# Designing a minibinder against an acyl-CoA thioesterase

The target is an acyl-CoA thioesterase from Neisseriales, possibly one domain of the full protein. The site combines β-strands with neighbouring loops and helices, and the binder has 84 residues.

Target sequence: MPAFLKPVEIRWSDIDANRHMRHSAYADLCTHARVEWLQATGFGADYFARHGFGPVLFKESTEYLREARLGDRLTVDVELLGASADAARWRFRQTMRRDDGVAVAVHEVAGAWLDLAARKLIAPPDAMQAAMATLPKCADFAELPAPRDKAAADA

Starting binder: MEFTEEQRADLAIVIIGMMVDEGLIEIDEDTDGEEEFPVDASFTFGDETVEIDREITAAEAVEARKKAKSAKGWNLPPSFLRFF

A model of the two together, with the target as the first chain:
């Protein structure tokens, strides 16, 4: 069972003229689920402001498997797809499912924690690393590779 | 609270510079700097989000990396000052 599962209802503002969920609505609902997970584990906006860092998303994708319609009841989860050895970079996979268990969309994001003062990616504080460790891992979870030689890029 | 245009530009520069430093944007030294890379990134801090959704040239990415390392280029929203 996922550590976090958010129920969502398709709303009028989420649908197009053909009464199907808009593609942009999937990403928005997945973002809300990630934010709610962070809040539920103690990491709301005040936490990030106090510690001077925040998330950077630099890639996201959605695979649309089945249409969702006004009145459908869905759930969105959050699973860990990857993490770097230093915990600074991460990837999540989120699956949106109907009540019958059928996946309607799979959303993936890649990101990192950016410290504003240092202008660098950081390992987040230990408490957040512990919260991240509670997320279910995808079956294809992998440690993210080290970045390319920074000295060569800096030249 | 909202980022100013200057703060948004500075954050975008930092994000692009980070992506180059971490190998997320690969720069070929043998190009003329006009090669374009799509960048679709966002940063959230507090209630604010800075988004980059455009083509960036190799020359722009190199310049962003240089600017991100400057001590004088970092503008923060006033709410950040309470925490630094």
């Amino acid at each position: 069972m996922p550590a976090f599962l958010k129920p969502v209802e398709i709303r009028w503002s989420d649908i197009d003229a053909n009464r199907h969920m808009r593609h942009s609505a999937y990403a928005d609902l997945c973002t809300h689920a990630r934010v709610e997970w962070l809040q539920a584990t103690g990491f709301g906006a005040d936490y990030f402001a106090r510690h001077g860092f925040g998330p950077v998303l630099f890639k996201e994708s959605t695979e649309y498997l089945r249409e969702a319609r006004l009145g459908d009841r869905l759930t969105v989860d959050v699973e860990l797809l990857g993490a770097s050895a230093d915990a600074a970079r991460w990837r999540f996979r989120q699956t949106m499912r109907r009540d019958d268990g059928v996946a309607v969309a799979v959303h993936e994001v890649a990101g990192a924690w950016l410290d504003l003062a240092a202008r660098k990616l950081i390992a987040p504080p230990d408490a957040m690393q512990a919260a991240m460790a509670t997320l279910p891992k995808c079956a294809d979870f992998a440690e993210l590779p080290a970045p390319r030689d920074k000295a060569a890029a800096d030249a | 609270m909202e980022f100013t245009e200057e703060q948004r530009a500075d954050l975008a520069i930092v994000i692009i510079g980070m992506m180059v430093d971490e190998g997320l944007i690969e720069i070929d030294e043998d190009t003329d700097g006009e090669e374009e890379f799509p960048v679709d990134a966002s940063f959230t801090f507090g209630d604010e989000t800075v988004e980059i959704d455009r083509e960036i040239t190799a020359a722009e990415a190199v310049e962003a990396r240089k600017k991100a390392k400057s001590a004088k280029g970092w503008n923060l929203p006033p709410s950040f000052l309470r925490f630094f």

Every structure and binding outcome here comes from prediction, not measurement. Each candidate is made from the running best and compared with it. Residues belong to the binder unless marked as the target's.

Initially, the binder's first strand pairs with a target strand through backbone hydrogen bonds, Ser42 to target Leu57 and Thr44 to target Pro55. Its first helix lies alongside, against target Phe58, Arg119 and Leu121.

## Phenylalanine in place of Ile15, aspartate in place of Leu24

Problem: State how these mutations alter the predicted interaction.

Solution: It is greatly diminished, and no reliable pose emerges. Ile15, in the first helix, grazes target Val56 and Leu114, while loop residue Leu24 rests on target Phe58. A ring may crowd the first spot, or a charge may suit the second poorly.

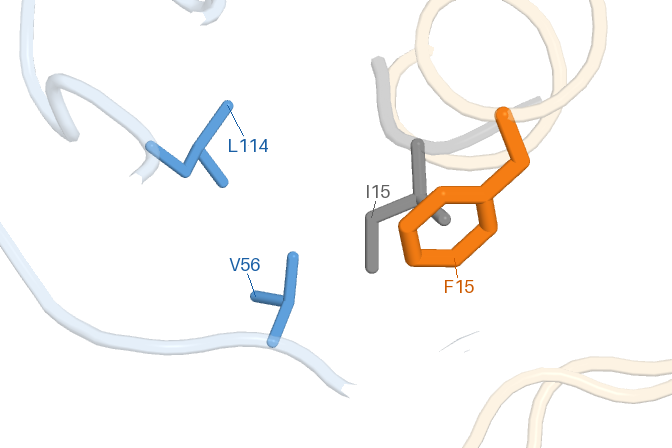
Phenylalanine in place of Ile15 near target Val56 and Leu114, with the old side chain gray, the new one orange and target residues blue. Each close-up shows one of several predicted models, with close polar atoms joined by dashes; the text follows the consensus of the predictions, so the two can differ.

## Isoleucine in place of Val14, methionine in place of Phe83

Problem: Are these mutations predicted to weaken the interaction?

Solution: No, it tightens greatly, and this candidate becomes the running best. Val14 in the first helix touches target Arg119, and Phe83 in the third touches target Ala49 and Arg50. Neither replacement keeps a steady contact, though Met18 now reaches target Arg119. The contacts do not explain the gain.

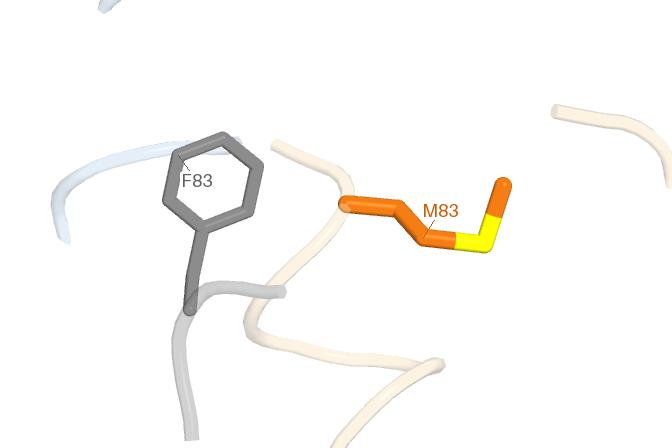
Methionine in place of Phe83, with the old binder laid onto the new pose and no target residue close enough to draw.

## Tyrosine in place of both Ser42 and Leu81

Problem: Would this candidate hurt the binder's predicted grip?

Solution: Yes, it would weaken it. Tyr42 keeps the backbone bond to target Leu57, packs against that residue and adds a hydrogen bond to target Arg34. Position 81, in the third helix, has no steady contact either way. Added contacts evidently do not guarantee a gain.

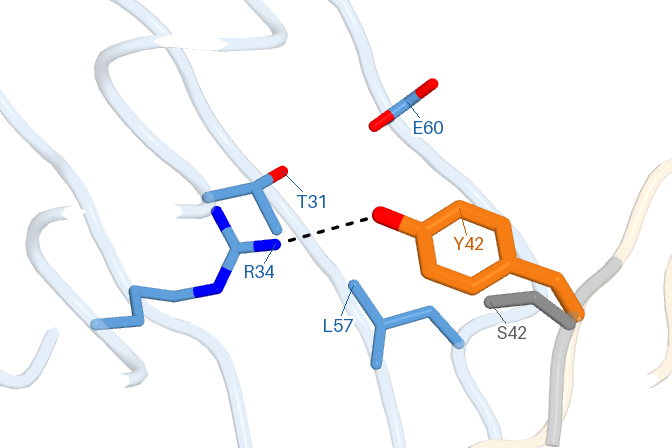
Tyrosine in place of Ser42, with target Thr31, Arg34, Leu57 and Glu60.

## Isoleucine in place of Phe45, arginine in place of Lys69

Problem: Label this candidate a predicted gain, loss or neutral change.

Solution: Neutral, so the running best stands. On the strand, Ile45 retains phenylalanine's contacts with target Gly52, Phe53 and Leu116, losing target Ala49. In the second helix, Arg69 drops a faint contact with target Arg119. Position 45 apparently need not be aromatic.

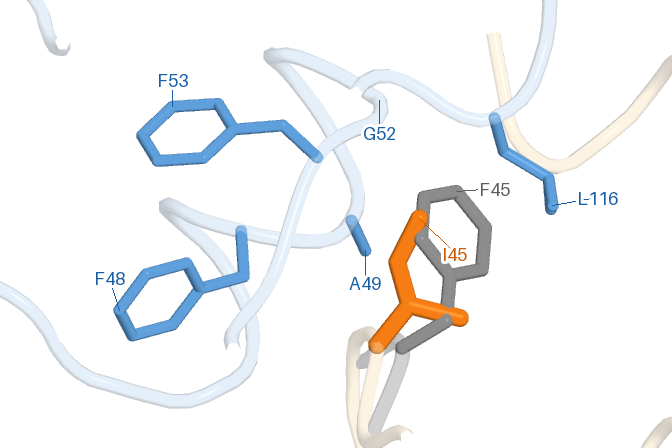
Isoleucine in place of Phe45, with target Phe48, Ala49, Gly52, Phe53 and Leu116.

## Tyrosine in place of Met19, aspartate in place of Phe80

Problem: Do these mutations make a better binder in the model?

Solution: No, a worse one. The pose shifts, and position 19 in the first helix trades target Val56 for packing and a hydrogen bond with target Phe58. Asp80, in the third helix, loses phenylalanine's contact with target Leu116. That lost hydrophobic cover may outweigh the gains, which include an Asp10 salt bridge to target Arg119.

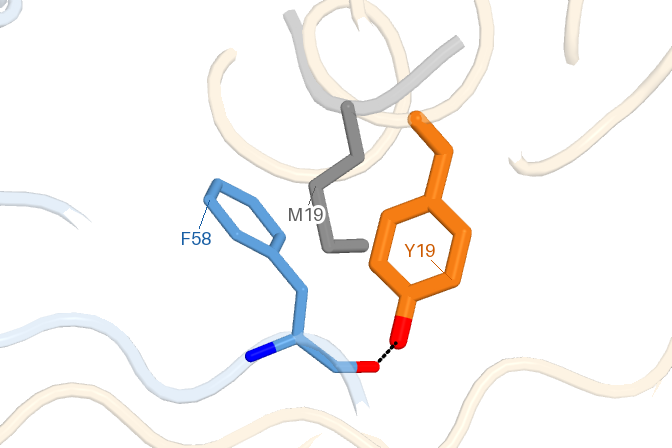
Tyrosine in place of Met19 beside target Phe58, with the old binder laid onto the new pose.

## Leucine in place of Met18, arginine in place of Phe45, valine in place of Gly46

Problem: What do these mutations do to predicted binding?

Solution: They weaken it severely, leaving no dependable pose. Met18 lies against target Leu114 and Arg119, and loop residue Gly46 brushes the target helix around Ala49. Putting a charge into Phe45's hydrophobic surroundings is a plausible cause, though it is not tested alone.

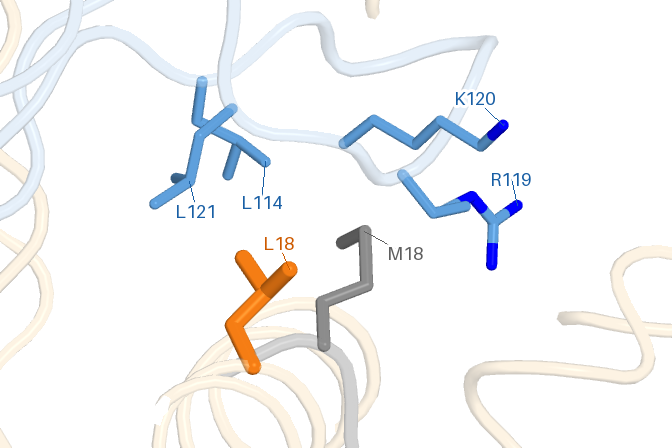
Leucine in place of Met18, with target Leu114, Arg119, Lys120 and Leu121.

## Aspartate in place of Lys69, tyrosine in place of Ala71

Problem: State the effect on the modelled interaction.

Solution: It is diminished. Both original residues skim target Arg119. In a shifted pose, Asp69 grazes target Lys150 and loop residue Tyr71 packs on target Arg119. Glu22 gains a salt bridge to target Arg89, but Met18 loses target Arg119, so the ring may be disturbing the fit.

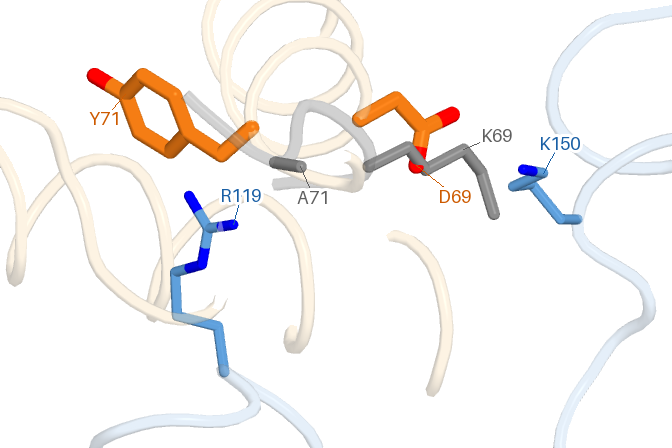
Tyrosine in place of Ala71 and aspartate in place of Lys69 near target Arg119 and Lys150, with the old binder laid onto the new pose.

## Tyrosine in place of Phe43, alanine in place of Phe45

Problem: Does this pair weaken the predicted interaction?

Solution: Yes, greatly, and the pose becomes uncertain. Phe43 sits on the strand against target Gly54, Pro55, Val56, Leu114 and Leu116. Adding a hydroxyl there while removing most of Phe45's side chain probably undermines the hydrophobic centre of the interface.

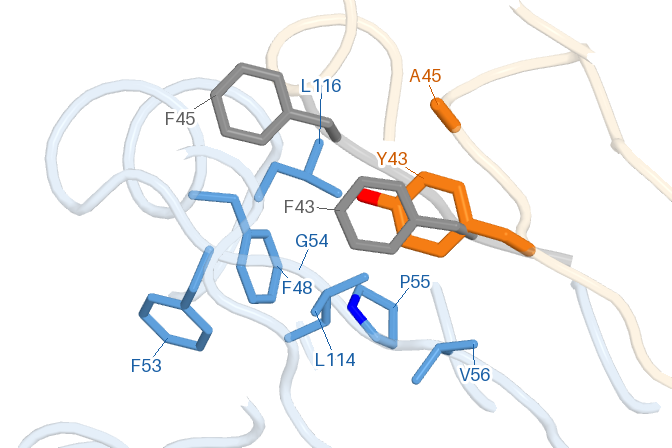
Tyrosine in place of Phe43 and alanine in place of Phe45, with target residues including Phe53, Val56, Leu114 and Leu116.

## Phenylalanine in place of Leu11, tyrosine in place of Ala71

Problem: Would these mutations hurt the modelled grip?

Solution: Yes, badly. Phe11, in the first helix, keeps leucine's contact with target Leu116. Tyr71 again meets target Arg119, the pose again shifts, and Met18 again loses that arginine. The repetition casts suspicion on Tyr71, although Phe11 may contribute.

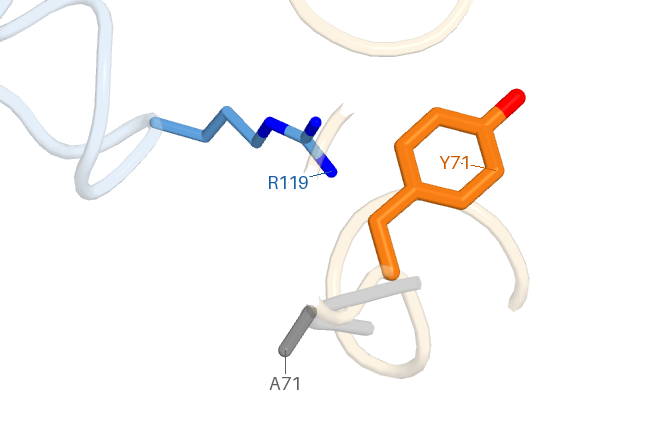
Tyrosine in place of Ala71 beside target Arg119, with the old binder laid onto the new pose.

## Alanine in place of both Ser42 and Leu81

Problem: Is the predicted result a gain, a loss or neutral?

Solution: Neutral, and the mutations are not kept. Ala42 preserves the bond to target Leu57, which needs only backbone atoms, and position 81 still has no steady contact. Small side chains seem sufficient at both positions.

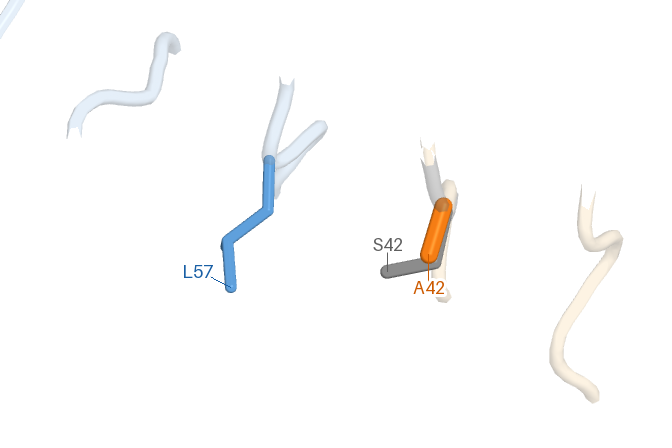
Alanine in place of Ser42 beside target Leu57.

## Aspartate in place of Glu22, methionine in place of Leu24

Problem: Is this candidate expected to be a better binder?

Solution: No, a much worse one. Position 22, in the first helix, trades packing on target Leu121 for salt bridges to target Arg89 and Arg91. Met24 keeps target Phe58 and gains target Lys59, but loses target Arg89 and Leu121. The pose shifts and Thr44 stops packing on target Pro55, suggesting that the bridges come at the expense of fit.

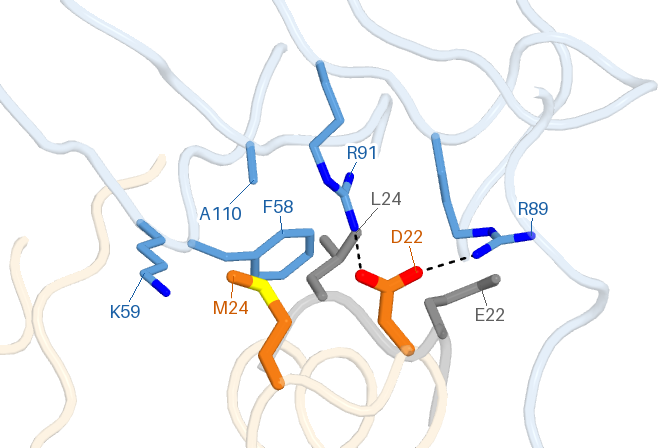
Aspartate in place of Glu22 and methionine in place of Leu24 near target Phe58, Lys59, Arg89 and Arg91, with the old binder laid onto the new pose.

## Tyrosine in place of Phe43, lysine in place of Gly46, valine in place of Phe84

Problem: What happens to predicted binding?

Solution: It weakens. Tyr43 keeps phenylalanine's contacts and hydrogen-bonds to the backbone of target Leu114. Lys46 now packs on target Ala49, which the terminal residue releases on becoming valine. Trp74 also loses target Arg119. Tyrosine evidently can fit at 43, but no single mutation can be blamed for the loss.

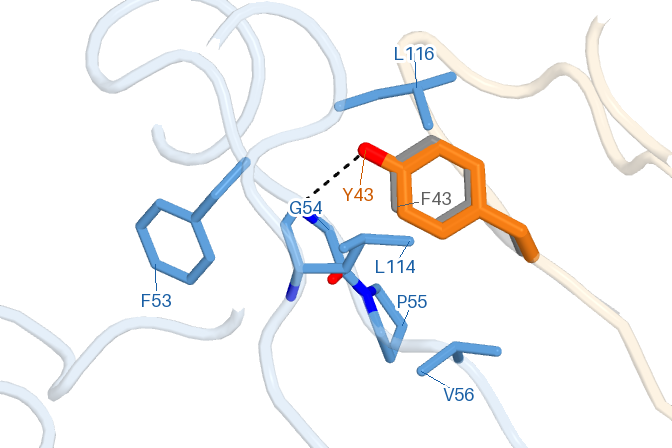
Tyrosine in place of Phe43, with target Phe53, Gly54, Pro55, Val56, Leu114 and Leu116.

## Serine in place of Asp47, leucine in place of Ala71, threonine in place of Leu81

Problem: State how the predicted interaction changes.

Solution: It is diminished. Loop residue 47 loses a faint contact with target Ala45, and position 81 remains uninvolved. Leu71 forms a backbone hydrogen bond to target Arg119, but the pose shifts and Met18 loses target Leu114 and Arg119. Once more, bulk at 71 accompanies a loss.

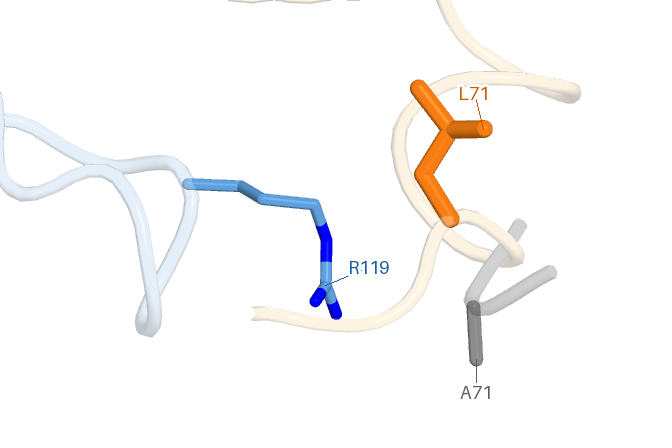
Leucine in place of Ala71 beside target Arg119, with the old binder laid onto the new pose.

## Tryptophan in place of Met19, isoleucine in place of Asp40

Problem: Do these mutations weaken the modelled interaction?

Solution: Yes, severely, with no trustworthy pose. Met19 rests on target Val56, while strand residue Asp40 only brushes target Leu57 and Phe58. Given the earlier tyrosine result, large rings may fit poorly at 19, though Ile40 could also be responsible.

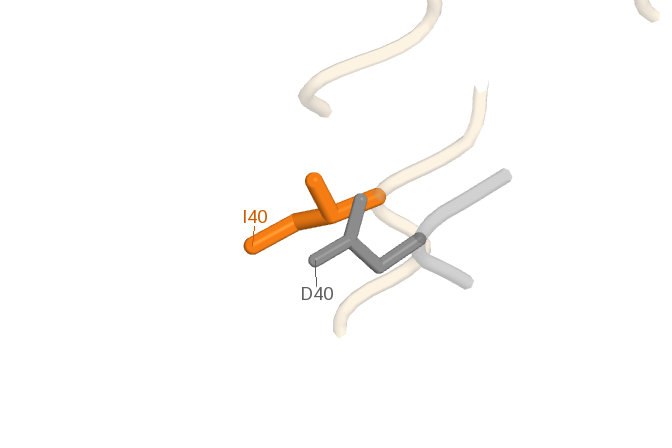
Isoleucine in place of Asp40, with the variant laid onto the earlier design's pose and no target residue close enough to draw.

## Phenylalanine in place of both Leu24 and Ala58, glutamate in place of Ser70

Problem: Would this candidate hurt the predicted grip?

Solution: No, it would improve it, making this the running best. Phe24 keeps target Phe58 and exchanges target Arg89 and Leu121 for target Lys59 and Ala110. In the second helix, position 58 has no steady contact, and Glu70 loses serine's backbone bond to target Arg119. The pose shifts, bringing Phe3, Ile14 and Ile15 onto target Leu116, Arg119 and Val56 respectively. Broader hydrophobic packing may explain the gain.

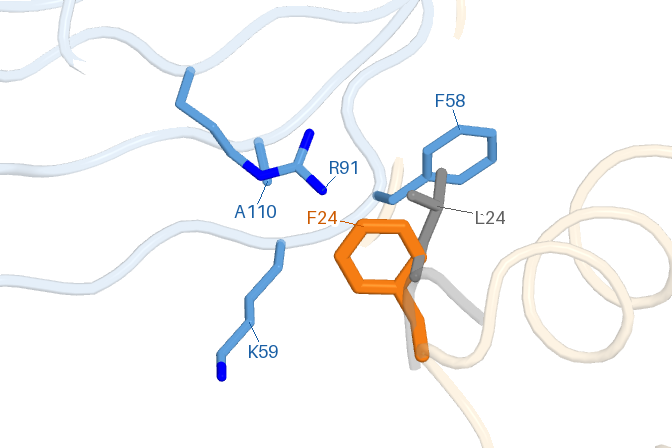
Phenylalanine in place of Leu24 near target Phe58, Lys59, Arg91 and Ala110, with the old binder laid onto the new pose.

## Tyrosine in place of Met18, alanine in place of Phe58

Problem: Label the predicted effect as gain, loss or neutral.

Solution: Gain, and this becomes the running best. Tyr18 gives up target Leu114, keeps target Phe58, Lys120 and Leu121, and hydrogen-bonds to the backbone of the last. Asp10 gains a salt bridge, and Lys72 a backbone bond, to target Arg119. Binder position 58 returns to alanine, still without steady contact, so tyrosine's combination of ring and hydroxyl is the likelier cause.

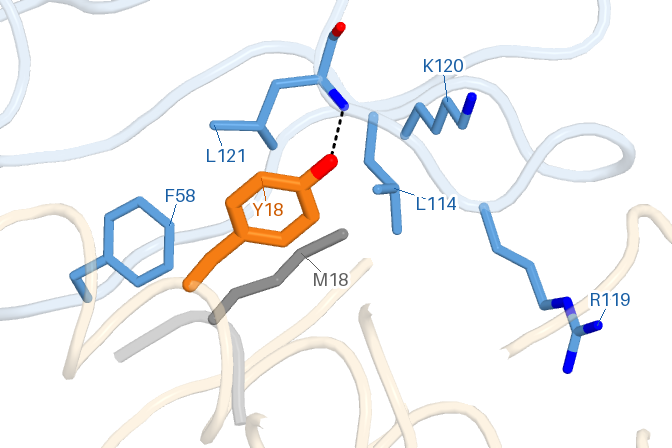
Tyrosine in place of Met18, with target Phe58, Leu114, Arg119, Lys120 and Leu121.

## Serine in place of Leu11, tyrosine in place of both Gly73 and Trp74

Problem: Does this make a better binder in the prediction?

Solution: No, a far worse one. Ser11 loses target Leu116, and Tyr73 loses glycine's light contact with the target loop beyond it. Trp74, itself in a loop, covers target Leu116, Ala117 and Arg119 and bonds to the backbone of target Ala117, whereas Tyr74 touches only target Ala118. Leu76 also releases target Leu116, so uncovering that leucine is probably costly.

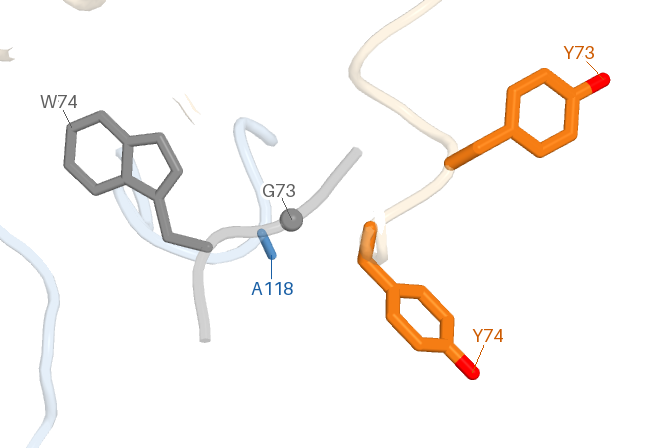
Tyrosine in place of both Trp74 and Gly73 near target Ala118, with the old binder laid onto the new pose.

## Glutamate in place of both Asp40 and Gly73

Problem: What do these mutations do to modelled binding?

Solution: Nothing notable, and the running best stands. Glu40, like aspartate, only skims target Leu57 and Phe58. Glu73 turns a light touch into packing on target Ala117 and Ala118. Both positions appear peripheral enough to tolerate a charge.

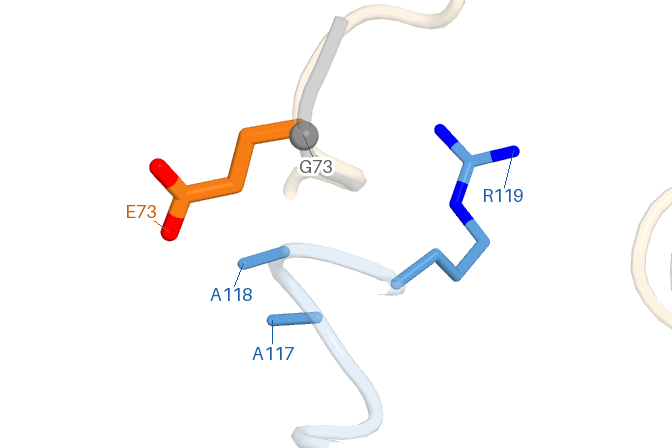
Glutamate in place of Gly73, with target Ala117, Ala118 and Arg119.

## Leucine in place of Phe24, tyrosine in place of Lys69

Problem: State how these mutations alter the predicted interaction.

Solution: It is greatly diminished. Leu24 loses all of phenylalanine's contacts, and Tyr69 loses a faint one with target Asp154. The pose shifts, breaking Arg65's salt bridge to target Asp154 and Trp74's packing on target Leu116. Leucine served in earlier designs, so the present pose may depend on the ring, though Tyr69 could share the blame.

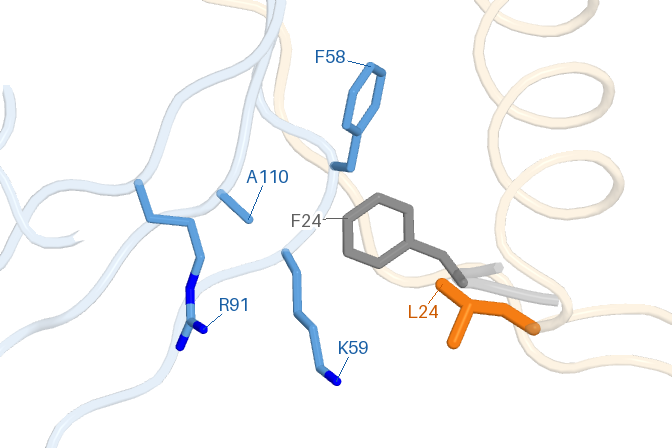
Leucine in place of Phe24, with target Phe58, Lys59, Arg91 and Ala110.

## The resulting design

The overall best is the candidate that introduces Tyr18, and it also carries Ile14, Phe24, Glu70 and Met83. It is predicted to bind far better than the starting design, with a confidently modelled interface.

Final binder: MEFTEEQRADLAIIIIGYMVDEGFIEIDEDTDGEEEFPVDASFTFGDETVEIDREITAAEAVEARKKAKEAKGWNLPPSFLRMF

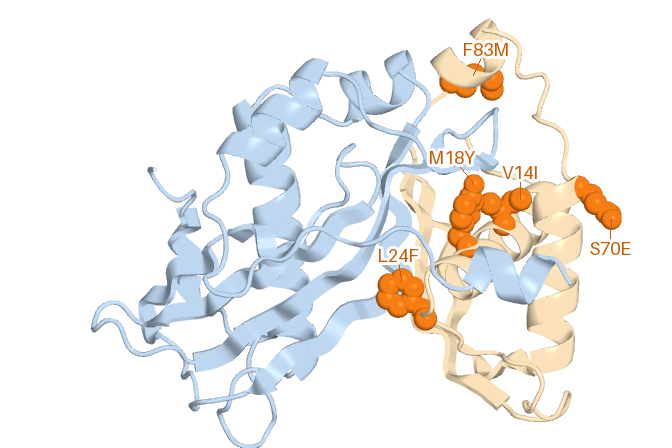
The whole final complex, with the target pale blue, the binder pale orange and side chains that differ from the start as orange spheres.

## What this target wants

The predictions favor a strand paired to target Leu57 and Pro55 through positions 42 and 44, with a small side chain at 42, phenylalanine at 43, and phenylalanine or isoleucine at 45. They favor hydrophobic cover for target Leu116, supplied also by Phe3, Leu11, Trp74 and Leu76. Around target Phe58, they favor Ile15, Met19, phenylalanine at 24 and a tyrosine at 18 that hydrogen-bonds to the backbone of target Leu121. Asp10, Glu22 and Arg65 complete the modelled interface with salt bridges to target Arg119, Arg89 and Asp154.

Because mutations are tested in groups, the warnings are inferences. The predictions disfavor large rings at 19, bulk at 71, aspartate or methionine at 24, arginine or alanine at 45, and replacing Trp74. Extra hydrogen bonds and salt bridges seem worthwhile only when the surrounding packing survives.